# Mutating a nanobody against a Tessaracoccus THUMP-like domain

## The starting design

The starting design is a 118-residue nanobody (VHH) modelled against a THUMP-like domain-containing protein from Tessaracoccus. All structures and binding changes here are computational predictions, not experimental observations.

Target sequence: MDTVYATTFEVDEVLPYDVKVLRRWVADRGVGTLEIKKRAIDVDPAELRRKLRPKGLGAATLILARTLAGTVAIAARRVGR

Starting nanobody: QVQLVESGGGLVQAGGSLRLSCAASGSNLRVILMGWYRQAPGKQRDFLAVIYTGGYTKYADSVKGRFTISRDNAKNTAYLQMNSLKVEDTAVYYCAALILGEPFQEYWGQGTQVTVSS

Predicted structure:
Amino acid sequence: MDTVYATTFEVDEVLPYDVKVLRRWVADRGVGTLEIKKRAIDVDPAELRRKLRPKGLGAATLILARTLAGTVAIAARRVGR
Amino acid sequence: QVQLVESGGGLVQAGGSLRLSCAASGSNLRVILMGWYRQAPGKQRDFLAVIYTGGYTKYADSVKGRFTISRDNAKNTAYLQMNSLKVEDTAVYYCAALILGEPFQEYWGQGTQVTVSS
């Protein structure tokens, strides 16, 4: 699965890859429809989605990427026309 | 072009303090995070601290409690306050930044020398 690049997404914020941090973020924003994308990261997206417990009415995308600071989660939205 | 410039290094006695600064310069920068690393002669480069645009921080265990990372997002500048310095902290200190690009680009500064004398 190809990772969506920044030119097709608007980046809202970047978070450390930490389940506790991400779960709080999901809850605070009322996210229920959560898409998880990754690049060369050994993470099962379906398992991670379950751990983040998305239960709201909103939608969001998390892009997982390895960086000089370790794995980060990029909270992004697809750019409209 | 993106450029990271460190400043604030120098000579300090053990027990003293230094504050390092790292400014990211360039047009239309979307800095995602900035961090500090160090490398002593003959050693690998070690992670010290990182700060995200949103304010999250992470520290290496070896400096937790003595070093504090902070940021000024308006200036695209990160700071490393180093207290209770030890001779073992002697190294070249590097700033690094993750900047939004295609998709991300990692930049490193040229380094600033910190020397702690007993």

Residues are numbered sequentially along each chain, not by an antibody scheme.

The nanobody sits across two neighbouring parts of the target. One is the strand from Val11 to Pro16, contacted by Arg30 and Ile32 of CDR1, Tyr52 and Tyr56 of CDR2, and Leu100 of CDR3. The other is the loop from Thr67 to Ala69, met by the nanobody's Leu33, Ala96, Leu98 and Glu106, along with framework residues Tyr37 and Trp108. CDR3's Phe104 rests against target Ala65 and Ile74.

Each variant is built on the working design, the best so far, and compared with it.

## p.Leu33Tyr and p.Pro103Thr

This pair ranks lower than the starting design. Leu33 in CDR1 lies against target Ala69, while Pro103 in CDR3 only grazes target Arg39. The variant cannot be placed reliably on the target, so its new contacts are unknown. Either the bulkier tyrosine or the loss of proline's backbone restraint could be responsible.

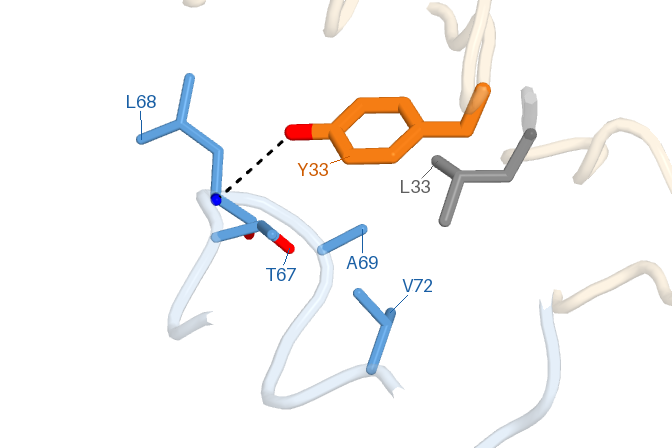
Close-up of p.Leu33Tyr near target Thr67, Leu68, Ala69 and Val72, with the old side chain in gray, the new one in orange and target residues in blue. Only one of the repeated predictions is pictured each time, with dashes for its possible hydrogen bonds; the discussion ignores those that don't recur across predictions.

## p.Tyr52Phe, p.Tyr56Met and p.Gly101Asn

Computed binding goes down with these mutations. The nanobody's Tyr52 covers target Val14, Leu15, Pro16 and Val72, and Tyr56 covers Leu15, Pro16 and Val21; Gly101 has no stable contact. The variant's pose is uncertain. Losing a hydroxyl at 52 and a ring at 56 may loosen the fit, though replacing a flexible glycine could also matter.

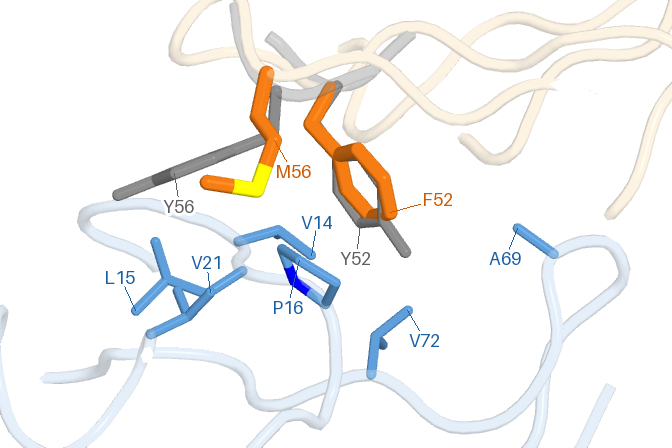
p.Tyr52Phe and p.Tyr56Met with target Val14, Leu15, Pro16, Val21, Ala69 and Val72.

## p.Leu33Phe, p.Tyr56Lys and p.Glu102Trp

The combination is predicted to destabilize the complex greatly. It enlarges the side chain beside target Ala69, puts a charge where the nanobody's Tyr56 meets nonpolar surface, and adds bulk at the unengaged position 102. No dependable pose emerges. Lysine looks ill suited to target Leu15, Pro16 and Val21, but its effect is not isolated.

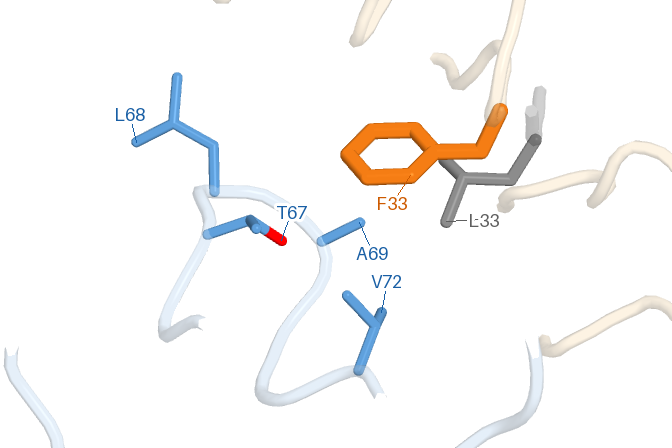
p.Leu33Phe beside target Thr67, Leu68, Ala69 and Val72.

## p.Tyr52Val, p.Tyr56Pro and p.Ala97Val

This variant ranks far worse. Both CDR2 rings around target Leu15 and Pro16 are removed, and CDR3's Ala97, which just brushes target Leu68, grows larger. With the placement unresolved, a plausible reading is that valine and proline cannot cover the same surface. Proline may also distort CDR2.

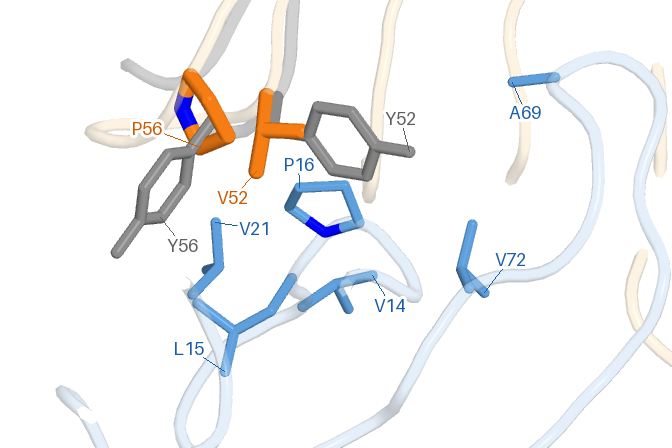
p.Tyr52Val and p.Tyr56Pro laid onto the earlier design's pose, with target Val14, Leu15, Pro16, Val21, Ala69 and Val72.

## p.Arg30Thr and p.Phe104Ile

These mutations are predicted to weaken binding. The nanobody's Arg30 hydrogen-bonds to the backbone of target Val11, and its Phe104 leans on target Ala65 and Ile74. Threonine is much shorter than arginine and isoleucine lacks a flat ring, so either contact could suffer. The model is too uncertain to show which.

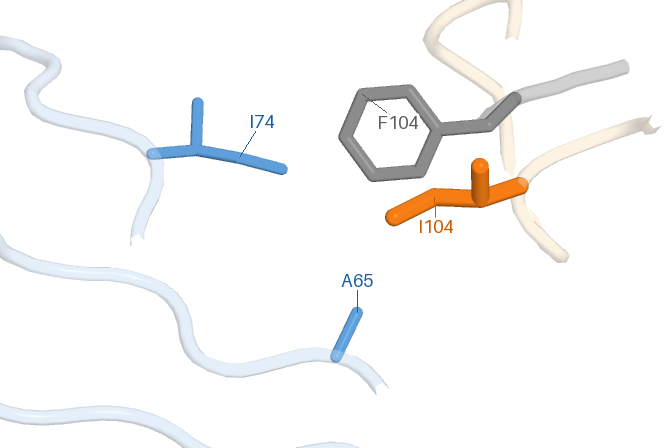
p.Phe104Ile next to target Ala65 and Ile74.

## p.Leu33Ile and p.Tyr52Ile

Computed binding falls sharply for this pair. The nanobody's Leu33 contacts target Ala69, and Tyr52 spans the patch from Val14 to Pro16 plus Val72. Isoleucine keeps both positions nonpolar but branches close to the backbone, and the variant finds no convincing pose. Shape may matter here as much as hydrophobicity.

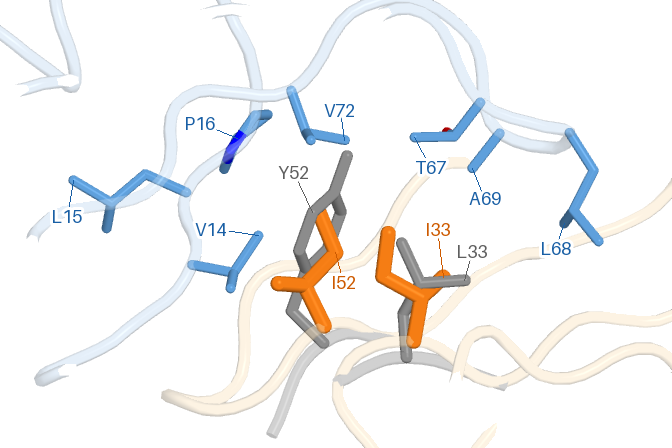
p.Tyr52Ile and p.Leu33Ile laid onto the earlier design's pose, with target Val14 to Pro16, Thr67 to Ala69, and Val72.

## p.Ala96Tyr and p.Glu102Tyr

The ranking is essentially unchanged. In CDR3, Tyr96 keeps alanine's contact with target Leu68 and extends to Ala69, while Tyr102 skims target Arg39, where glutamate had no lasting partner. However, framework Tyr37 no longer rests against Leu68. The new ring seems to trade one contact for another, and neither mutation is kept.

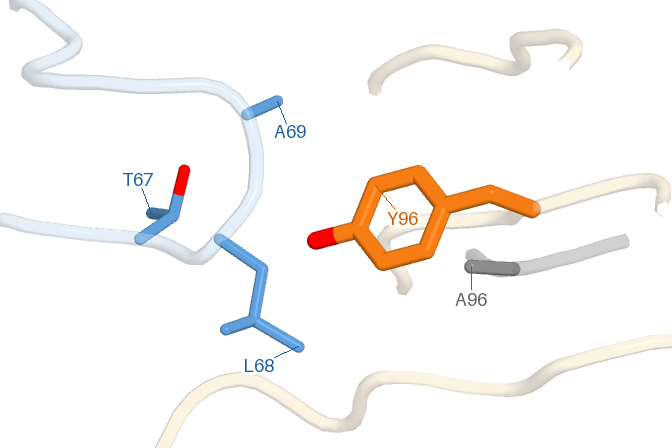
p.Ala96Tyr at the target loop of Thr67, Leu68 and Ala69.

## p.Arg30Phe, p.Ile32Leu and p.Gly101Ser

Together these rank lower. Phenylalanine's side chain cannot make the hydrogen bond from the nanobody's Arg30 to the target Val11 backbone. Leucine reshapes the residue lying against target Val14, and serine replaces a glycine with no regular contact. The pose is unreliable, so the lost donor is only one candidate cause.

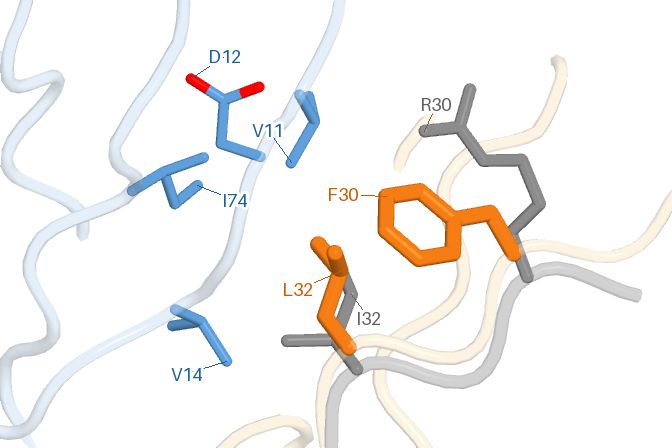
p.Ile32Leu and p.Arg30Phe with target Val11, Asp12, Val14 and Ile74.

## p.Arg30Val

On its own, this mutation is predicted to weaken binding. Valine is short and has no polar group to offer the backbone of target Val11. Although the variant's placement is unclear, the cost belongs to this one CDR1 position, suggesting that arginine's reach or its hydrogen bonding helps hold the nanobody.

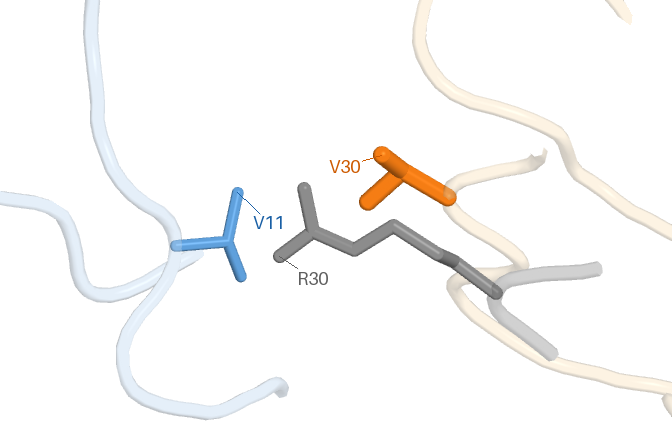
p.Arg30Val near target Val11.

## p.Val50Leu, p.Leu98Asp and p.Leu100Gln

This set ranks worse. The nanobody's Val50 is only marginally in contact with target Ala69, whereas Leu98 sits against target Thr67 and Leu100 against Val11. The variant has no trustworthy pose. Aspartate and glutamine are costly to strip of water, which may make them poor replacements for the CDR3 leucines.

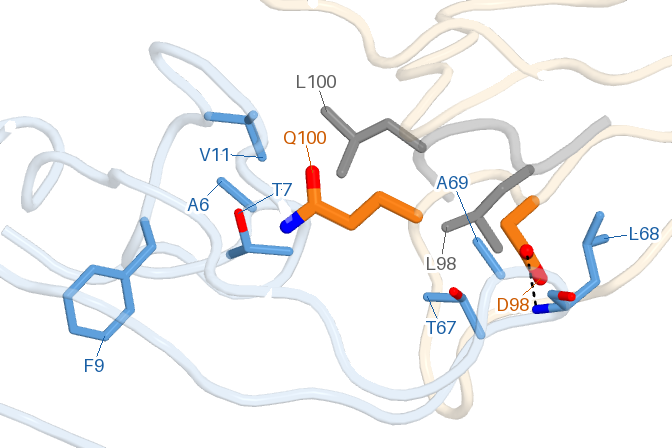
p.Leu98Asp and p.Leu100Gln with target Ala6, Thr7, Phe9, Val11 and Thr67 to Ala69.

## p.Arg30Ile, p.Phe104Tyr and p.Glu106Phe

A large drop in computed binding follows these mutations. They remove the nanobody's polar side chains at Arg30 and Glu106, residues that hydrogen-bond to the backbone of target Val11 and Leu68, respectively. They also add a hydroxyl to the ring beside target Ala65 and Ile74. Losing anchors at both sites could explain why no pose is well supported.

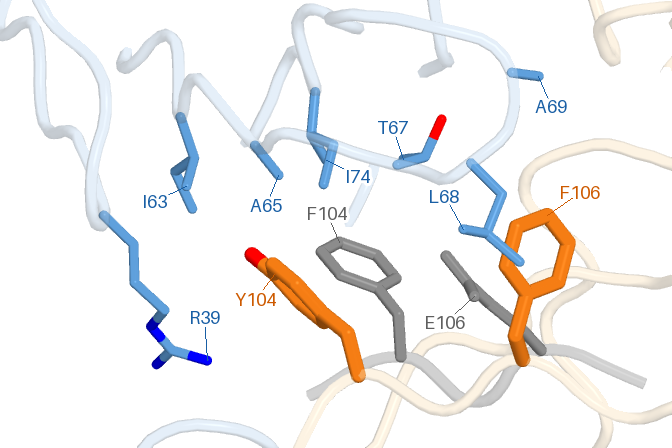
p.Phe104Tyr and p.Glu106Phe with target Arg39, Ile63, Ala65, Thr67 to Ala69, and Ile74.

## p.Arg30Met

The methionine variant ranks lower and cannot be positioned with confidence. It retains much of arginine's length and flexibility, but has no side-chain donor for the backbone of target Val11. Taken with the valine result, this points to the charged, hydrogen-bonding tip as what matters at nanobody position 30.

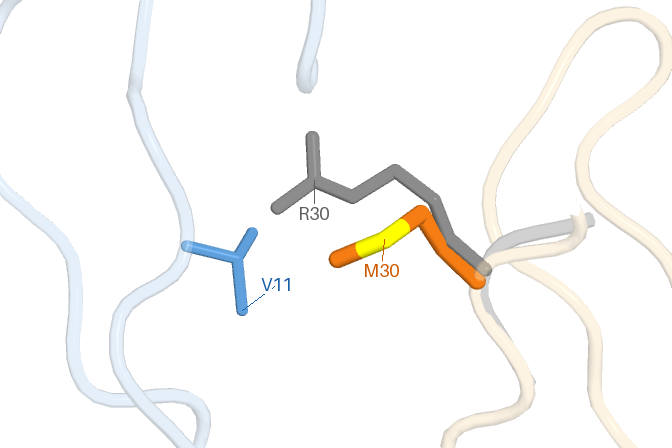
p.Arg30Met laid onto the earlier design's pose, near target Val11.

## p.Ile32Phe

This mutation is predicted to strengthen binding. Where CDR1's Ile32 touches target Val14, Phe32 touches both Val11 and Val14. The nanobody's Arg30 also gains a hydrogen bond to the target Asp12 backbone, and Glu106 gains contact with target Thr67. The broader ring probably covers the strand's nonpolar side chains more fully. This becomes the working design.

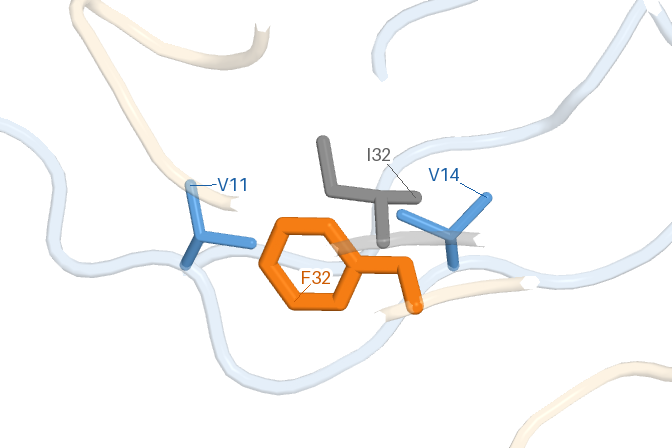
p.Ile32Phe with target Val11 and Val14.

## p.Leu98Asn

Asparagine here ranks far lower. In the working design, CDR3's Leu98 lies against both target Val14 and Thr67, bridging the strand and the loop. The variant's pose is indeterminate, but a shorter, polar amide would likely fill this space poorly and lack hydrogen-bond partners. Leucine stays.

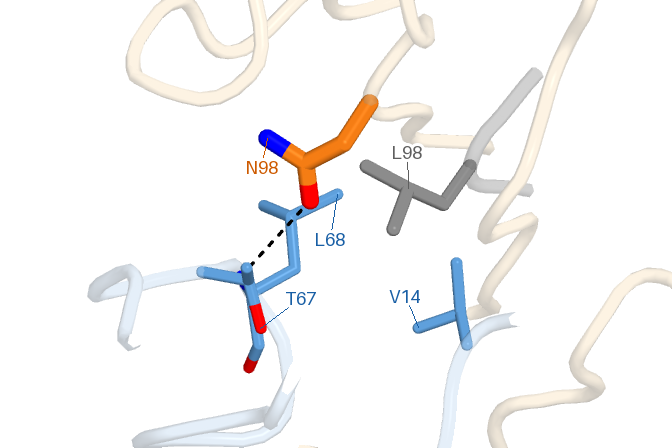
p.Leu98Asn among target Val14, Thr67 and Leu68.

## p.Asn28Gly and p.Leu33Tyr

These CDR1 mutations are predicted to stabilize the complex, and both enter the working design. Position 28 has no persistent contact before or after. Tyr33 keeps leucine's contact with target Ala69 and adds both packing and a hydrogen bond to Thr67.

The interface also shifts. The nanobody's Phe32 reaches target Glu13 and Val50 settles against Ala69, while Ala96, Leu98 and Phe104 lose contact with target Leu68, Thr67 and Ile74, respectively.

Tyr33 earlier ranked lower alongside p.Pro103Thr and without Phe32, so its value may depend on context. Its new contacts are a plausible source of the gain, but Gly28 could contribute by changing the loop's shape.

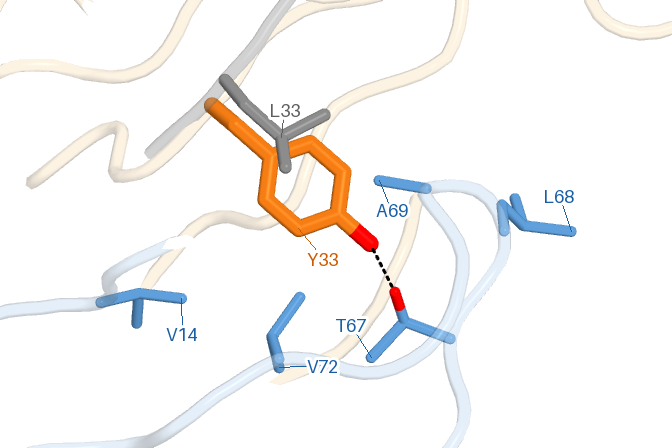
p.Leu33Tyr with target Val14, Thr67 to Ala69, and Val72.

## p.Lys58Tyr

Computed binding stays about level. CDR2's Lys58 hydrogen-bonds to the backbone of target Ala69; Tyr58 instead rests on target Pro16 and hydrogen-bonds to Asp18. The exchange appears roughly even, and the working design keeps lysine.

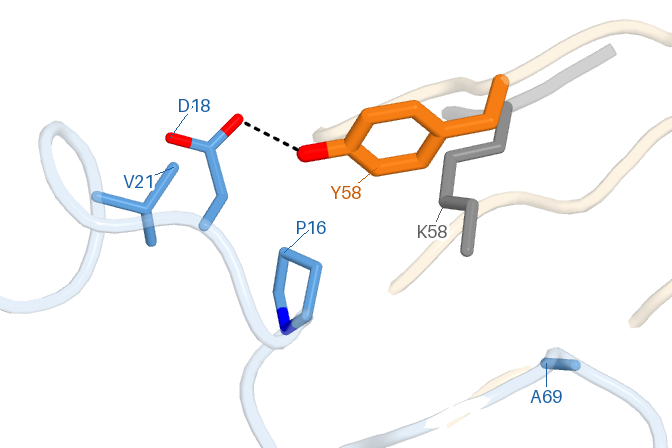
p.Lys58Tyr with target Pro16, Asp18, Val21 and Ala69.

## p.Leu98Val

This mutation is predicted to weaken binding greatly. The nanobody's Leu98 now contacts target Met1 and Val14, and with valine the pose becomes doubtful. Since valine is also nonpolar, hydrophobicity alone seems insufficient. The position probably needs leucine's reach and shape, so leucine is retained.

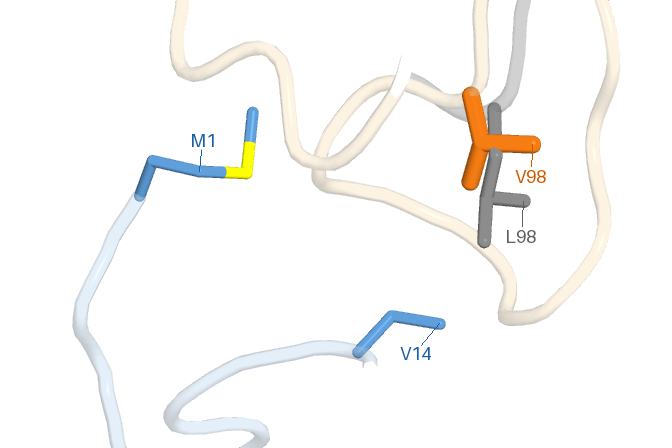
p.Leu98Val near target Met1 and Val14.

## p.Lys58Tyr, p.Gln105Arg and p.Glu106Asp

This combination ranks higher, and all three mutations are kept. Tyr58 again trades the bond to target Ala69 for contacts with Pro16 and Asp18. In CDR3, neither Gln105 nor Arg105 engages the target consistently. The shorter Asp106 preserves packing and a backbone hydrogen bond with target Leu68, without glutamate's contact with Thr67.

Meanwhile, the nanobody's Tyr33 exchanges its hydrogen bond to target Thr67 for bonds to the backbone of Leu68 and Ala69. Its Phe104 regains target Ile74, and Val50 leaves Ala69. Because p.Lys58Tyr alone made little difference, the gain probably needs at least one CDR3 mutation, perhaps by letting the target loop seat differently.

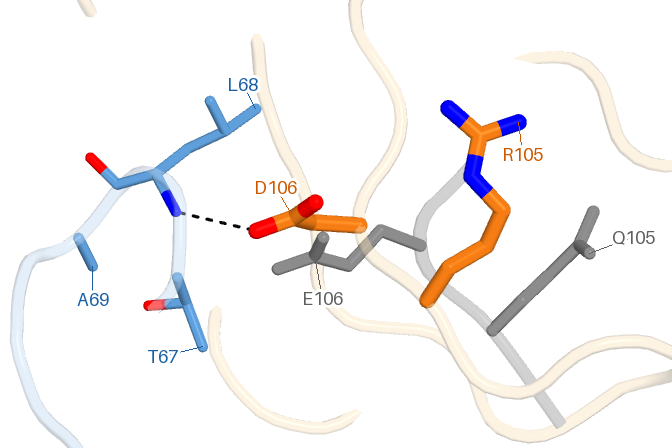
p.Glu106Asp and p.Gln105Arg with target Thr67, Leu68 and Ala69.

## The final design

The best design overall carries p.Asn28Gly, p.Ile32Phe, p.Leu33Tyr, p.Lys58Tyr, p.Gln105Arg and p.Glu106Asp. It ranks far higher than the start, and its interface is predicted with confidence.

Final nanobody: QVQLVESGGGLVQAGGSLRLSCAASGSGLRVFYMGWYRQAPGKQRDFLAVIYTGGYTYYADSVKGRFTISRDNAKNTAYLQMNSLKVEDTAVYYCAALILGEPFRDYWGQGTQVTVSS

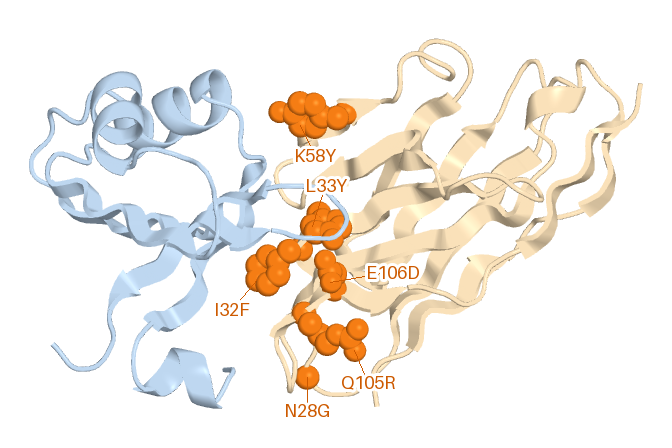
The whole final complex, with the target in pale blue, the nanobody in pale orange and side chains that differ from the start as orange spheres.

## What this target wants from a binder

Along the target strand, the predictions favor broad nonpolar cover with a polar anchor. The nanobody's Arg30 bonds to the backbone of target Val11 and Asp12, Phe32 spreads over Val11, Glu13 and Val14, and Leu98 meets Val14. Single mutations support all three choices. Aromatic residues continue the cover: Tyr52, Tyr56 and Tyr58 surround target Pro16, and Phe104 contacts target Val11 and Ile74. The case for these is less direct, since 52, 56 and 104 were changed only in combinations and Tyr58 alone was neutral.

At the target loop, the predictions favor side chains that can hydrogen-bond to backbone. The nanobody's Tyr33, Tyr37 and Asp106 all bond to target Leu68, with Tyr33 also bonding to Ala69 and Trp108 adding nonpolar contact with Leu68.

The predictions argue against nonpolar replacements for Arg30, against shorter or polar residues at 98, and, more tentatively, against giving up the tyrosines at 52 and 56. Extra aromatic bulk is not enough in itself, as the tyrosines tried at 96 and 102 show. It appears most useful where it adds coverage without displacing an existing contact.